Target, Gar1 from Hadesarchaea archaeon: MREAARKPGGRMKRVGRLLHRTTRGLVARLEAPQKLGEPLLVRGKGEVGRIFDLFGPVSRPYALIRPRKGLGEEELASLLGKELYVEGGR
Starting design, an antibody Fv with heavy chain (HC) and light chain (LC): VH: EVQLVESGGDLVKPGGSLKLSCAASGFTLKGYFTSWVRQTPDKRLEWVATIDLDDEDTYYPDTVKGRFTISRDNAKNTLYLQMSSLKSEDTAMYYCTRDSPPEDPGGSYFAYWGQGTSVTVSS VL: NIMMTQSPSSLAVSAGEKVTMNCKSSQSLLNSQQKRNYLAWYQQKPGQSPKLLIYWASNRYSGVPDRFTGSGSGTDFTLTISSVQTEDLAVYYCHQTYDFESQTFGGGTKLEIK

Here is the predicted structure of the unmutated complex.
């Protein structure tokens, strides 16, 4: 099903940006501390993956993101540079 | 395989400047954290610079901050260290490193090292 | 800055003996989320560049012989060589990246083979 998570909107919090791909996943720069396993969403695409690892500066960490299943190579490439969101609602 | 080859080390006077180069082969610099580490004559190791995988941020210890600049030319696959206001305590062998293997780009350890290039700062 | 203290500064042993060397940090290197110690060990043989041996305190890097074992957590770390070989003549360094913006190395332990 191509309808995954809801669009980032009024209850989504922007937390960073995708920078680069590696053979093991996507790398992001985050603007605040986050937790391992946190789902990350892109506007208009829903959940794109989950935080697998965190490294670098504590207050603005880099994150390694394991892409969700179902994303092909073209989709992964199209995500670079996109802003990342977490669900901020209750 | 992965190779890092440093060059540009020289004898310079205090207050002088020098630019080191590190030619990378076997991988593309963009997408990896890459660093400079120096070894002083007493064999101590000191981290001196890191540039992030997307060339957006650079990191330095206080001992060189404001005097050294790390950069890269991704078209030439070459890492640089521009050093200025050189002091005698900057005398060292300068190594180029790549942080972590591809399967763990944020492992925070230096898996690959070049052979080094020697810098001497002396009157 | 996190200070890294290695001991002893040097030691000499016969081939086949067990060697233990220590690295102590001035603050914990354990990240509670990943449950990971940001501590690495490097070997530098005479005339060579450093070579990664151990990462995350206890993980052997690819190609490192089983006789090398990293252990410890928090502030106290140990590198053990279970049966020293003549080619293990080197200086051994610990390295912390817990403080990514102020990474530091220990002063090294020189191992000699009698």
């Amino acid at each position: 099903m191509r309808e995954a998570a809801r669009k980032p909107g009024g209850r989504m919090k922007r937390v960073g940006r995708l920078l680069h791909r590696t053979t093991r996943g996507l790398v992001a720069r985050l603007e605040a501390p986050q937790k391992l396993g946190e789902p990350l969403l892109v506007r208009g695409k829903g959940e794109v993956g989950r935080i697998f690892d965190l490294f670098g500066p504590v207050s603005r960490p880099y994150a390694l993101i394991r892409p969700r299943k179902g994303l092909g190579e073209e989709e992964l490439a199209s995500l670079l540079g996109k802003e990342l969101y977490v669900e901020g609602g209750r | 395989e992965v190779q890092l080859v440093e060059s540009g080390g020289d004898l310079v006077k205090p207050g002088g400047s020098l630019k080191l180069s590190c030619a990378a082969s076997g991988f593309t610099l963009k997408g990896y954290f890459t660093s400079w580490v120096r070894q002083t004559p007493d064999k101590r190791l000191e981290w001196v610079a890191t540039i992030d995988l997307d060339d957006e941020d650079t990191y330095y210890p206080d001992t060189v901050k404001g005097r050294f600049t790390i950069s890269r030319d991704n078209a030439k696959n070459t890492l640089y260290l521009q050093m200025s206001s050189l002091k005698s305590e900057d005398t060292a062998m300068y190594y180029c490193t790549r942080d972590s293997p591809p399967e763990d780009p944020g492992g925070s350890y230096f898996a690959y090292w070049g052979q080094g290039t020697s810098v001497t700062v002396s009157s | 800055n996190i200070m890294m203290t290695q001991s002893p500064s040097s030691l000499a042993v016969s081939a086949g003996e067990k060697v233990t060397m220590n690295c102590k940090s001035s603050q914990s290197l354990l990240n509670s989320q990943q449950k990971r110690n940001y501590l690495a060990w490097y070997q530098q043989k005479p005339g060579q560049s450093p070579k990664l041996l151990i990462y995350w305190a206890s993980n052997r890097y690819s190609g490192v012989p089983d006789r090398f074992t990293g252990s410890g957590s928090g502030t106290d770390f140990t590198l053990t060589i279970s049966s020293v070989q003549t080619e293990d003549l080197a200086v051994y360094y610990c390295h912390q990246t817990y403080d990514f913006e102020s990474q530091t190395f220990g002063g090294g332990t020189k191992l000699e083979i009698k």

Gar1 is a protein component of the H/ACA ribonucleoproteins, which carry out RNA pseudouridylation. Residues were numbered sequentially along each chain shown, and binder residues carry the label HC or LC. Everything here, structures and binding effects alike, was computed; none of these proteins was made or tested.

The site on Gar1 mixed greasy and charged surface. Its apolar and aromatic side included L19, V27, F55, P57 and Y62, with H20 close by. Around these sat the basic residues R17, R24, R29 and R60, and one acid, D53. In the starting design, HC F33 packed against the target's F55 and Y62, HC L53 against H20 and V27, and HC D57 formed a salt bridge with R29. On the other chain, LC R36 paired with D53, LC Q34 hydrogen-bonded to D53 and to the backbone of L54, and LC F100 lay on G56 and P57.

The first mutant carried two heavy-chain changes, F to K at position 33 and P to M at position 105. F33 had packed on the target's F55 and Y62, and P105 on T22 and L64. The pair was predicted to be strongly deleterious, so the starting design remained the best design so far. The model gave no reliable placement for either new side chain. Putting a positive charge where an aromatic ring had met two others may explain much of the loss.

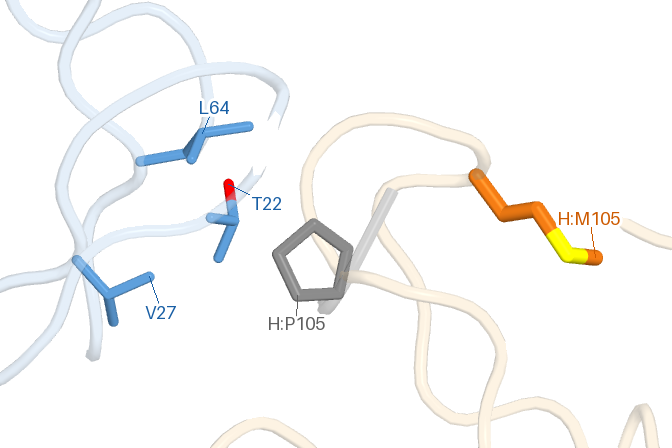
HC P105M laid onto the earlier design's pose, with the old side chain in gray, the new one in orange and the target's T22, V27 and L64 in blue. Only one of the repeated predictions is pictured each time, with dashes for its possible hydrogen bonds; the discussion ignores those that don't recur across predictions.

The next mutant combined K to R at HC position 30 with F to L at HC position 33. K30 had no steady contact with the target; F33 was the same aromatic anchor as before. Predicted binding was weaker, and neither change was kept. Again the new contacts could not be read with confidence. Since K to R preserves the charge, the likelier problem was leucine, which is apolar but has no ring to set against F55 and Y62.

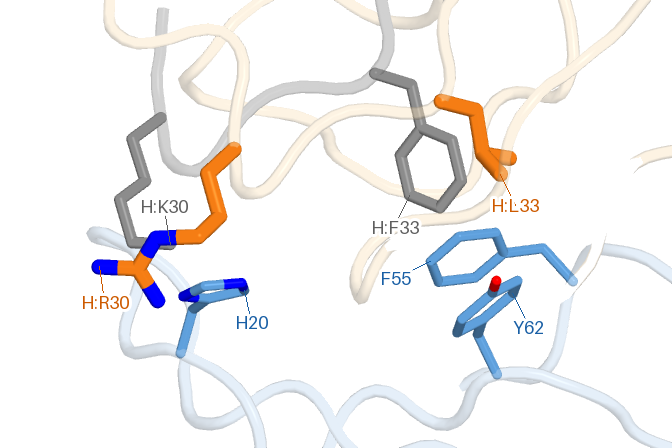
HC F33L and HC K30R near the target's H20, F55 and Y62.

Then came G to Q at HC position 31 and Y to R at LC position 38. Both old residues sat at the margin, G31 just reaching the target's H20 and Y38 just reaching L54. This mutant was predicted to be neutral, and the best design so far stayed unchanged. Q31 and R38 touched the same residues as lightly as their predecessors. Nearby, HC D55 gained salt bridges with R17 and R29, while HC E56 lost its own with R17 and HC L53 let go of V27. Peripheral positions like these probably have little leverage.

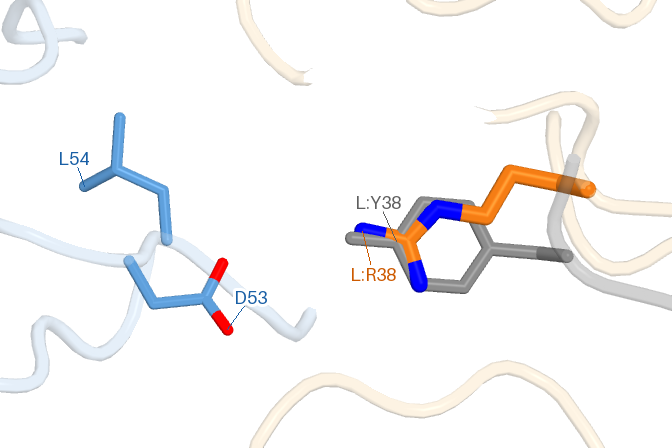
LC Y38R near the target's D53 and L54.

Another mutant paired D to E at HC position 54 with F to I at LC position 100. D54 had packed on the target's L19, and F100 on G56 and P57. It was predicted to bind more tightly than the starting design and became the best design so far, with both changes carried forward. E54 held L19 and added Y62, while I100 kept both of its neighbors. LC D99 also gained a hydrogen bond to the backbone of V58. Glutamate's extra length may have helped it reach Y62, but the two changes were not separated.

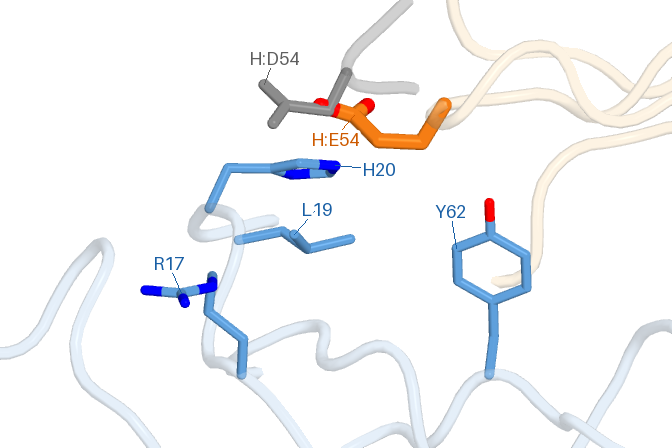
HC D54E near the target's R17, L19, H20 and Y62.

On that design, two light-chain positions were changed together, Q to F at 34 and R to H at 36. Q34 had hydrogen-bonded to the target's D53 and to the backbone of L54; R36 had held a salt bridge with D53. The modelled interaction got weaker, and the changes were dropped. F34 packed widely, on L54, F55, G56, V58 and P61, but H36 only grazed D53. The added greasy contact apparently did not repay the lost polar and charged ones.

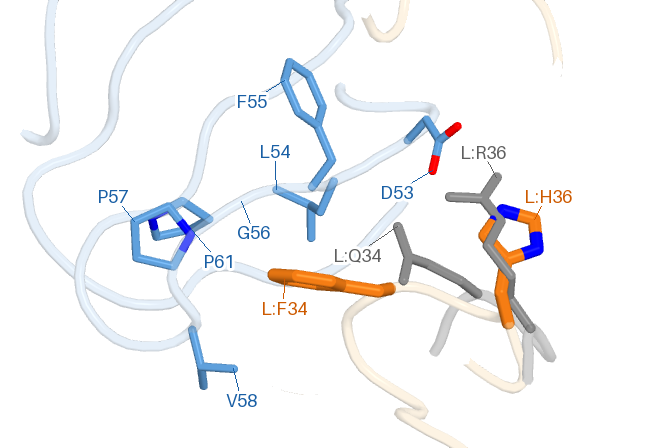
LC Q34F and LC R36H, with the old binder laid onto the new pose, near the target's D53, L54, F55, G56, P57, V58 and P61.

The following mutant had F to P at HC position 33 and D to I at LC position 99. F33 now packed on the target's F55, G56 and Y62, and D99 both packed on V58 and hydrogen-bonded to its backbone. Binding was predicted to be severely impaired, leaving the best design so far in place. No dependable contacts emerged for either replacement. Proline has no aromatic ring and isoleucine cannot make a side-chain hydrogen bond, so both sites plausibly lost something.

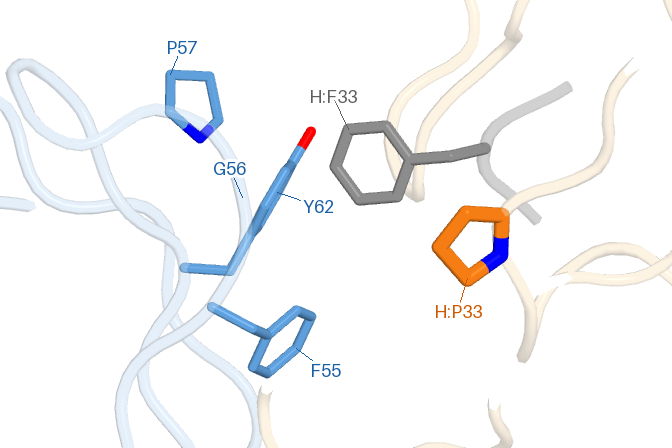
HC F33P near the target's F55, G56, P57 and Y62.

Two more light-chain changes followed, R to S at position 36 and E to R at position 101. R36 paired with the target's D53, while E101 packed on P57 and hydrogen-bonded to S59. Predicted binding was far weaker, and the mutant was set aside. Its side chains could not be placed with any certainty. Serine has no charge to offer D53, which is one likely cause; the share owed to R101 is unknown.

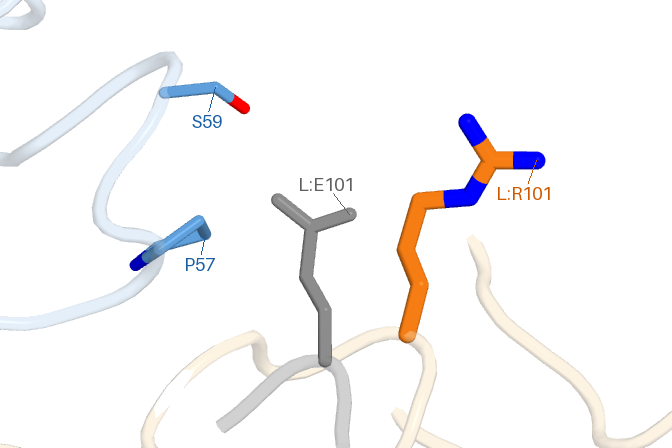
LC E101R near the target's P57 and S59.

Next, L to E at HC position 53 was joined to I to L at LC position 100. In the best design so far, L53 packed on the target's F55 and Y62, and I100 on G56 and P57. The mutant was predicted to bind much more weakly and was not adopted. The model offered no trustworthy new contacts. I to L is a mild swap between apolar side chains, so suspicion falls on the glutamate, whose charge suits a seat against two aromatic residues poorly.

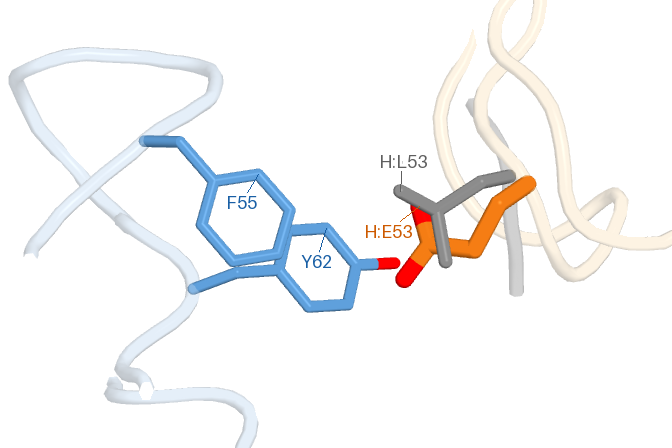
HC L53E laid onto the earlier design's pose, near the target's F55 and Y62.

A triple mutant took D to I at HC position 52, D to P at HC position 55 and D to I at LC position 99. HC D52 made a salt bridge with the target's R29 and a hydrogen bond with Y62, HC D55 had no steady contact, and LC D99 held V58. These changes were predicted to impair binding, and the best design so far stood. I52 still packed on Y62 but lost its polar contacts, I99 lost V58, and HC E54 came away from L19 and Y62. Isoleucine cannot replace an acid beside an arginine, a probable part of the cost.

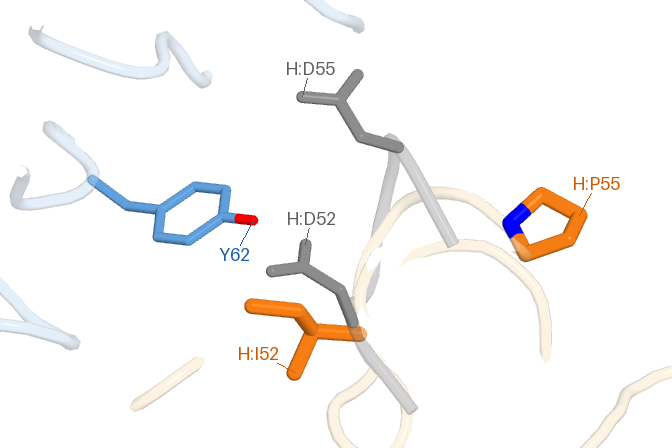
HC D52I and HC D55P, with the old binder laid onto the new pose, near the target's Y62.

The next three changes were E to W at HC position 54, D to R at HC position 57 and I back to F at LC position 100. E54 packed on the target's L19 and Y62, D57 made salt bridges with R29 and R60, and I100 rested on G56 and P57. The combination was predicted to be highly deleterious, and none of it was retained. W54 packed on L19, H20 and Y62, and F100 kept its contacts, but R57 now faced R29 and R60 with the same charge. That repulsion is the clearest suspect.

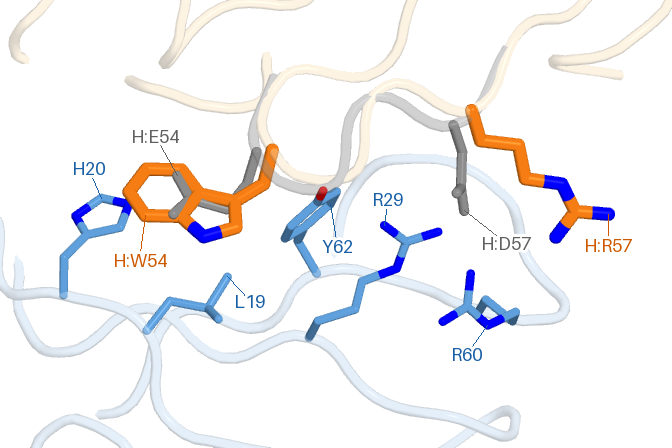
HC E54W and HC D57R near the target's L19, H20, R29, R60 and Y62.

Another triple mutant held L to A at HC position 53, D to G at HC position 57 and R to F at LC position 36. L53 packed on the target's F55 and Y62, D57 paired with R29 and R60, and R36 paired with D53. The modelled interaction became far weaker, so the best design so far did not move. No new contact could be assigned reliably. Two charged partners had been removed and one apolar side chain cut short, and any of these could have contributed.

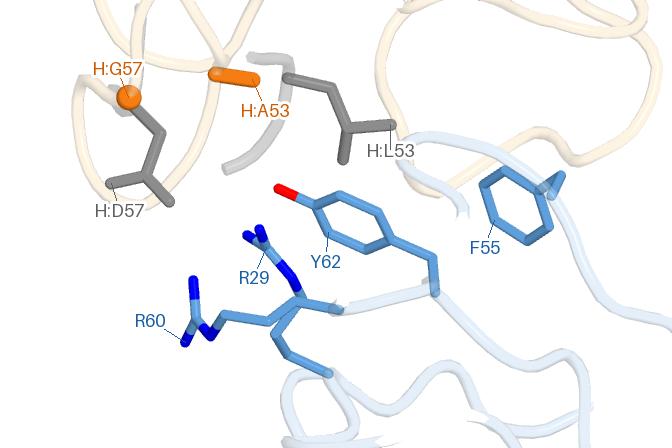
HC L53A and HC D57G near the target's R29, F55, R60 and Y62.

Three heavy-chain changes were then combined, L to F at position 53, E to H at position 103 and S to Q at position 108. L53 packed on the target's F55 and Y62, E103 on R24, and S108 had no steady contact. Predicted binding was stronger, and this mutant became the best design so far, carrying all three forward. F53 kept both aromatic neighbors and added V27, Q108 hydrogen-bonded to the backbone of G56, and H103 only skimmed T23 and R24. The larger ring and the new hydrogen bond both fit the gain, though their shares cannot be told apart.

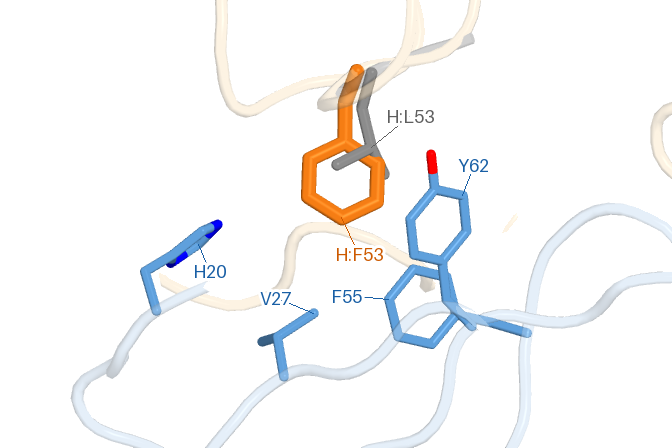
HC L53F near the target's H20, V27, F55 and Y62.

With those in place, D to E at HC position 55, G to N at HC position 106 and Q to S at LC position 34 were tried. D55 now made a salt bridge with the target's R29, and its backbone hydrogen-bonded to Y62; G106 brushed F55; Q34 bonded to D53 and the backbone of L54. The mutant was predicted to be strongly deleterious and was rejected. E55 kept its contacts and packed on R29 as well, N106 lost its faint touch, and S34 merely grazed L36 and L54. Serine's shorter side chain, which gave up both hydrogen bonds, is a likely contributor.

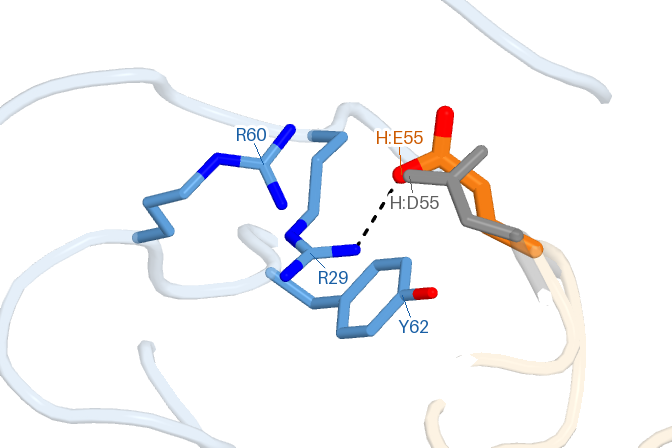
HC D55E near the target's R29, R60 and Y62.

The next mutant brought F to Y at position 53, D to W at position 57 and P to F at position 105, all in HC. F53 packed on the target's V27, F55 and Y62, D57 bridged to R29 and R60, and P105 lightly touched F55. It was predicted to bind more weakly, and the best design so far was unchanged. Y53 gained a hydrogen bond to H20, W57 packed on R29 and Y62, and F105 packed on R24 and F52. HC D52 lost its salt bridge with R29. Trading an acid for a neutral ring beside two arginines probably hurt.

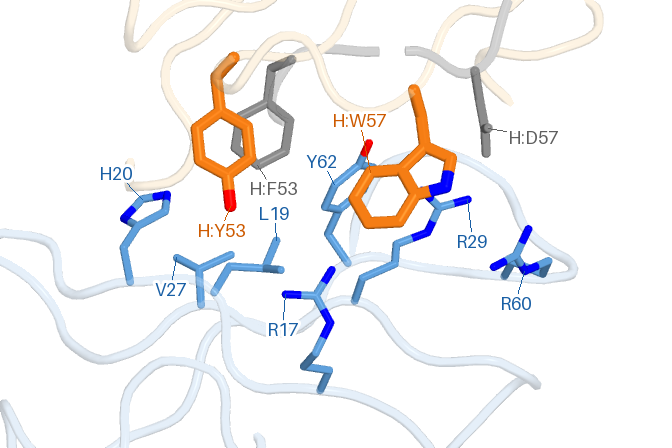
HC F53Y and HC D57W near the target's R17, L19, H20, V27, R29, R60 and Y62.

F to Y at HC position 53 was then paired with D to E at HC position 55. F53 still lay on the target's V27, F55 and Y62, and D55 still met R29 and, through its backbone, Y62. Together they were predicted to improve binding, and both entered the best design so far. Y53 packed on H20, F55 and Y62 and hydrogen-bonded to H20. E55 kept its salt bridge and backbone bond while packing on L19 and R29. A ring with a polar group and a longer acid both suit this mixed surface, but the gain belongs to the pair.

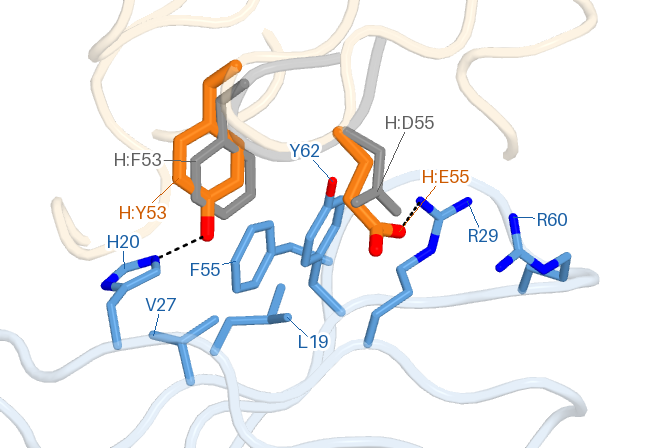
HC F53Y and HC D55E near the target's L19, H20, V27, R29, F55, R60 and Y62.

The following mutant put W in place of Y at HC position 53 and R in place of Y at LC position 98. Y53 had the hydrogen bond to the target's H20 and packed on H20, F55 and Y62; LC Y98 barely met V58. Binding was predicted to be impaired, and Y stayed at both positions. W53 packed on all three neighbors plus V27 but lost its hydrogen bond to H20, and R98 met V58 no more firmly than before. Losing that bond may matter, although HC E54 gained one to H20, so the contacts explain the result only partly.

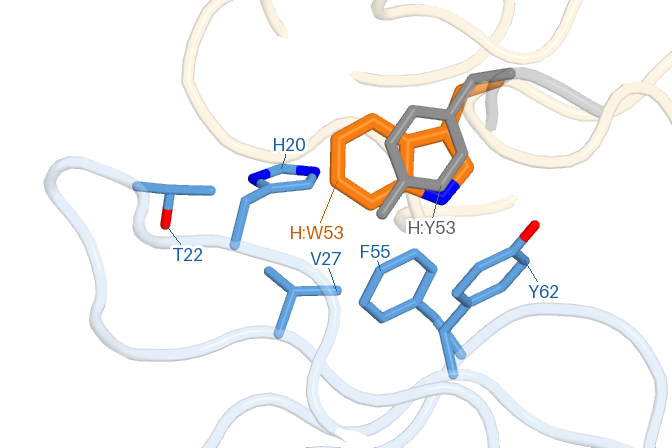
HC Y53W near the target's H20, T22, V27, F55 and Y62.

E to Y at HC position 55 and D to S at HC position 104 were changed together. E55 packed on the target's L19 and R29, bridged to R29 and bonded to Y62 through its backbone, whereas D104 only grazed R24. Predicted binding was weaker, and neither change was accepted. Y55 still packed on L19 and R29 but lost both the salt bridge and the backbone bond; S104 touched R24 as slightly as before. An uncharged tyrosine cannot replace the acid's attraction to R29, the likeliest reason.

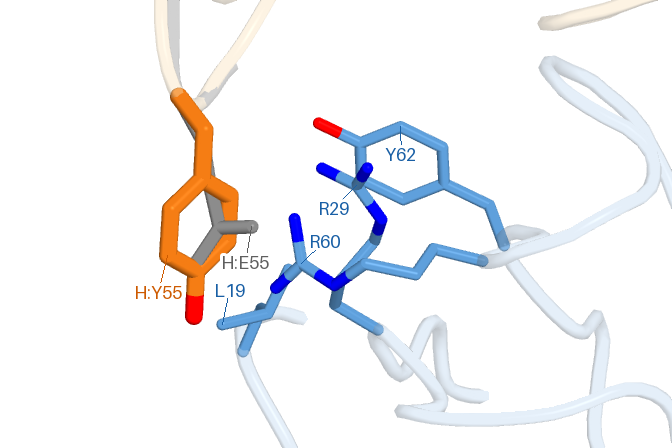
HC E55Y near the target's L19, R29, R60 and Y62.

The overall best was therefore the mutant with Y53 and E55, which also carried HC E54, H103 and Q108 and LC I100. It was predicted to bind far more tightly than the starting design.

Final design: VH: EVQLVESGGDLVKPGGSLKLSCAASGFTLKGYFTSWVRQTPDKRLEWVATIDYEEEDTYYPDTVKGRFTISRDNAKNTLYLQMSSLKSEDTAMYYCTRDSPPHDPGGQYFAYWGQGTSVTVSS VL: NIMMTQSPSSLAVSAGEKVTMNCKSSQSLLNSQQKRNYLAWYQQKPGQSPKLLIYWASNRYSGVPDRFTGSGSGTDFTLTISSVQTEDLAVYYCHQTYDIESQTFGGGTKLEIK

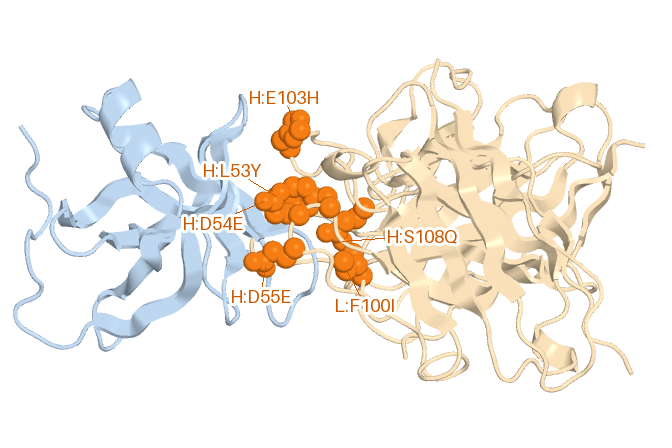
The whole final complex, with the target in pale blue, the binder in pale orange and the side chains that differ from the start as orange spheres.

For this face of Gar1, the predictions favor an aromatic side chain at HC 33, against F55, G56 and Y62. K, L and P there all accompanied losses, though each had a companion change. At HC 53 they favor a ring that can also hydrogen-bond, next to H20, F55 and Y62: F and then Y appeared in improved designs, while E, A and W appeared in weaker ones.

Acids are favored at HC 52, 55 and 57, facing R29, with R60 also near 57. Glutamate at 55 was in the best design, and every uncharged or basic replacement at these three positions came with weaker predicted binding. Glutamate at HC 54 also looks suitable, near H20 and Y62.

On the light chain, the predictions favor keeping R36 for D53, Q34 for D53 and the L54 backbone, D99 for V58 and E101 for P57 and S59. A compact apolar residue at position 100 fits G56 and P57, but the evidence for I over F or L is tangled with other changes. The things to avoid are positive charge facing R29 and R60, loss of the basic partner for D53, and a charged or very small side chain at HC 53.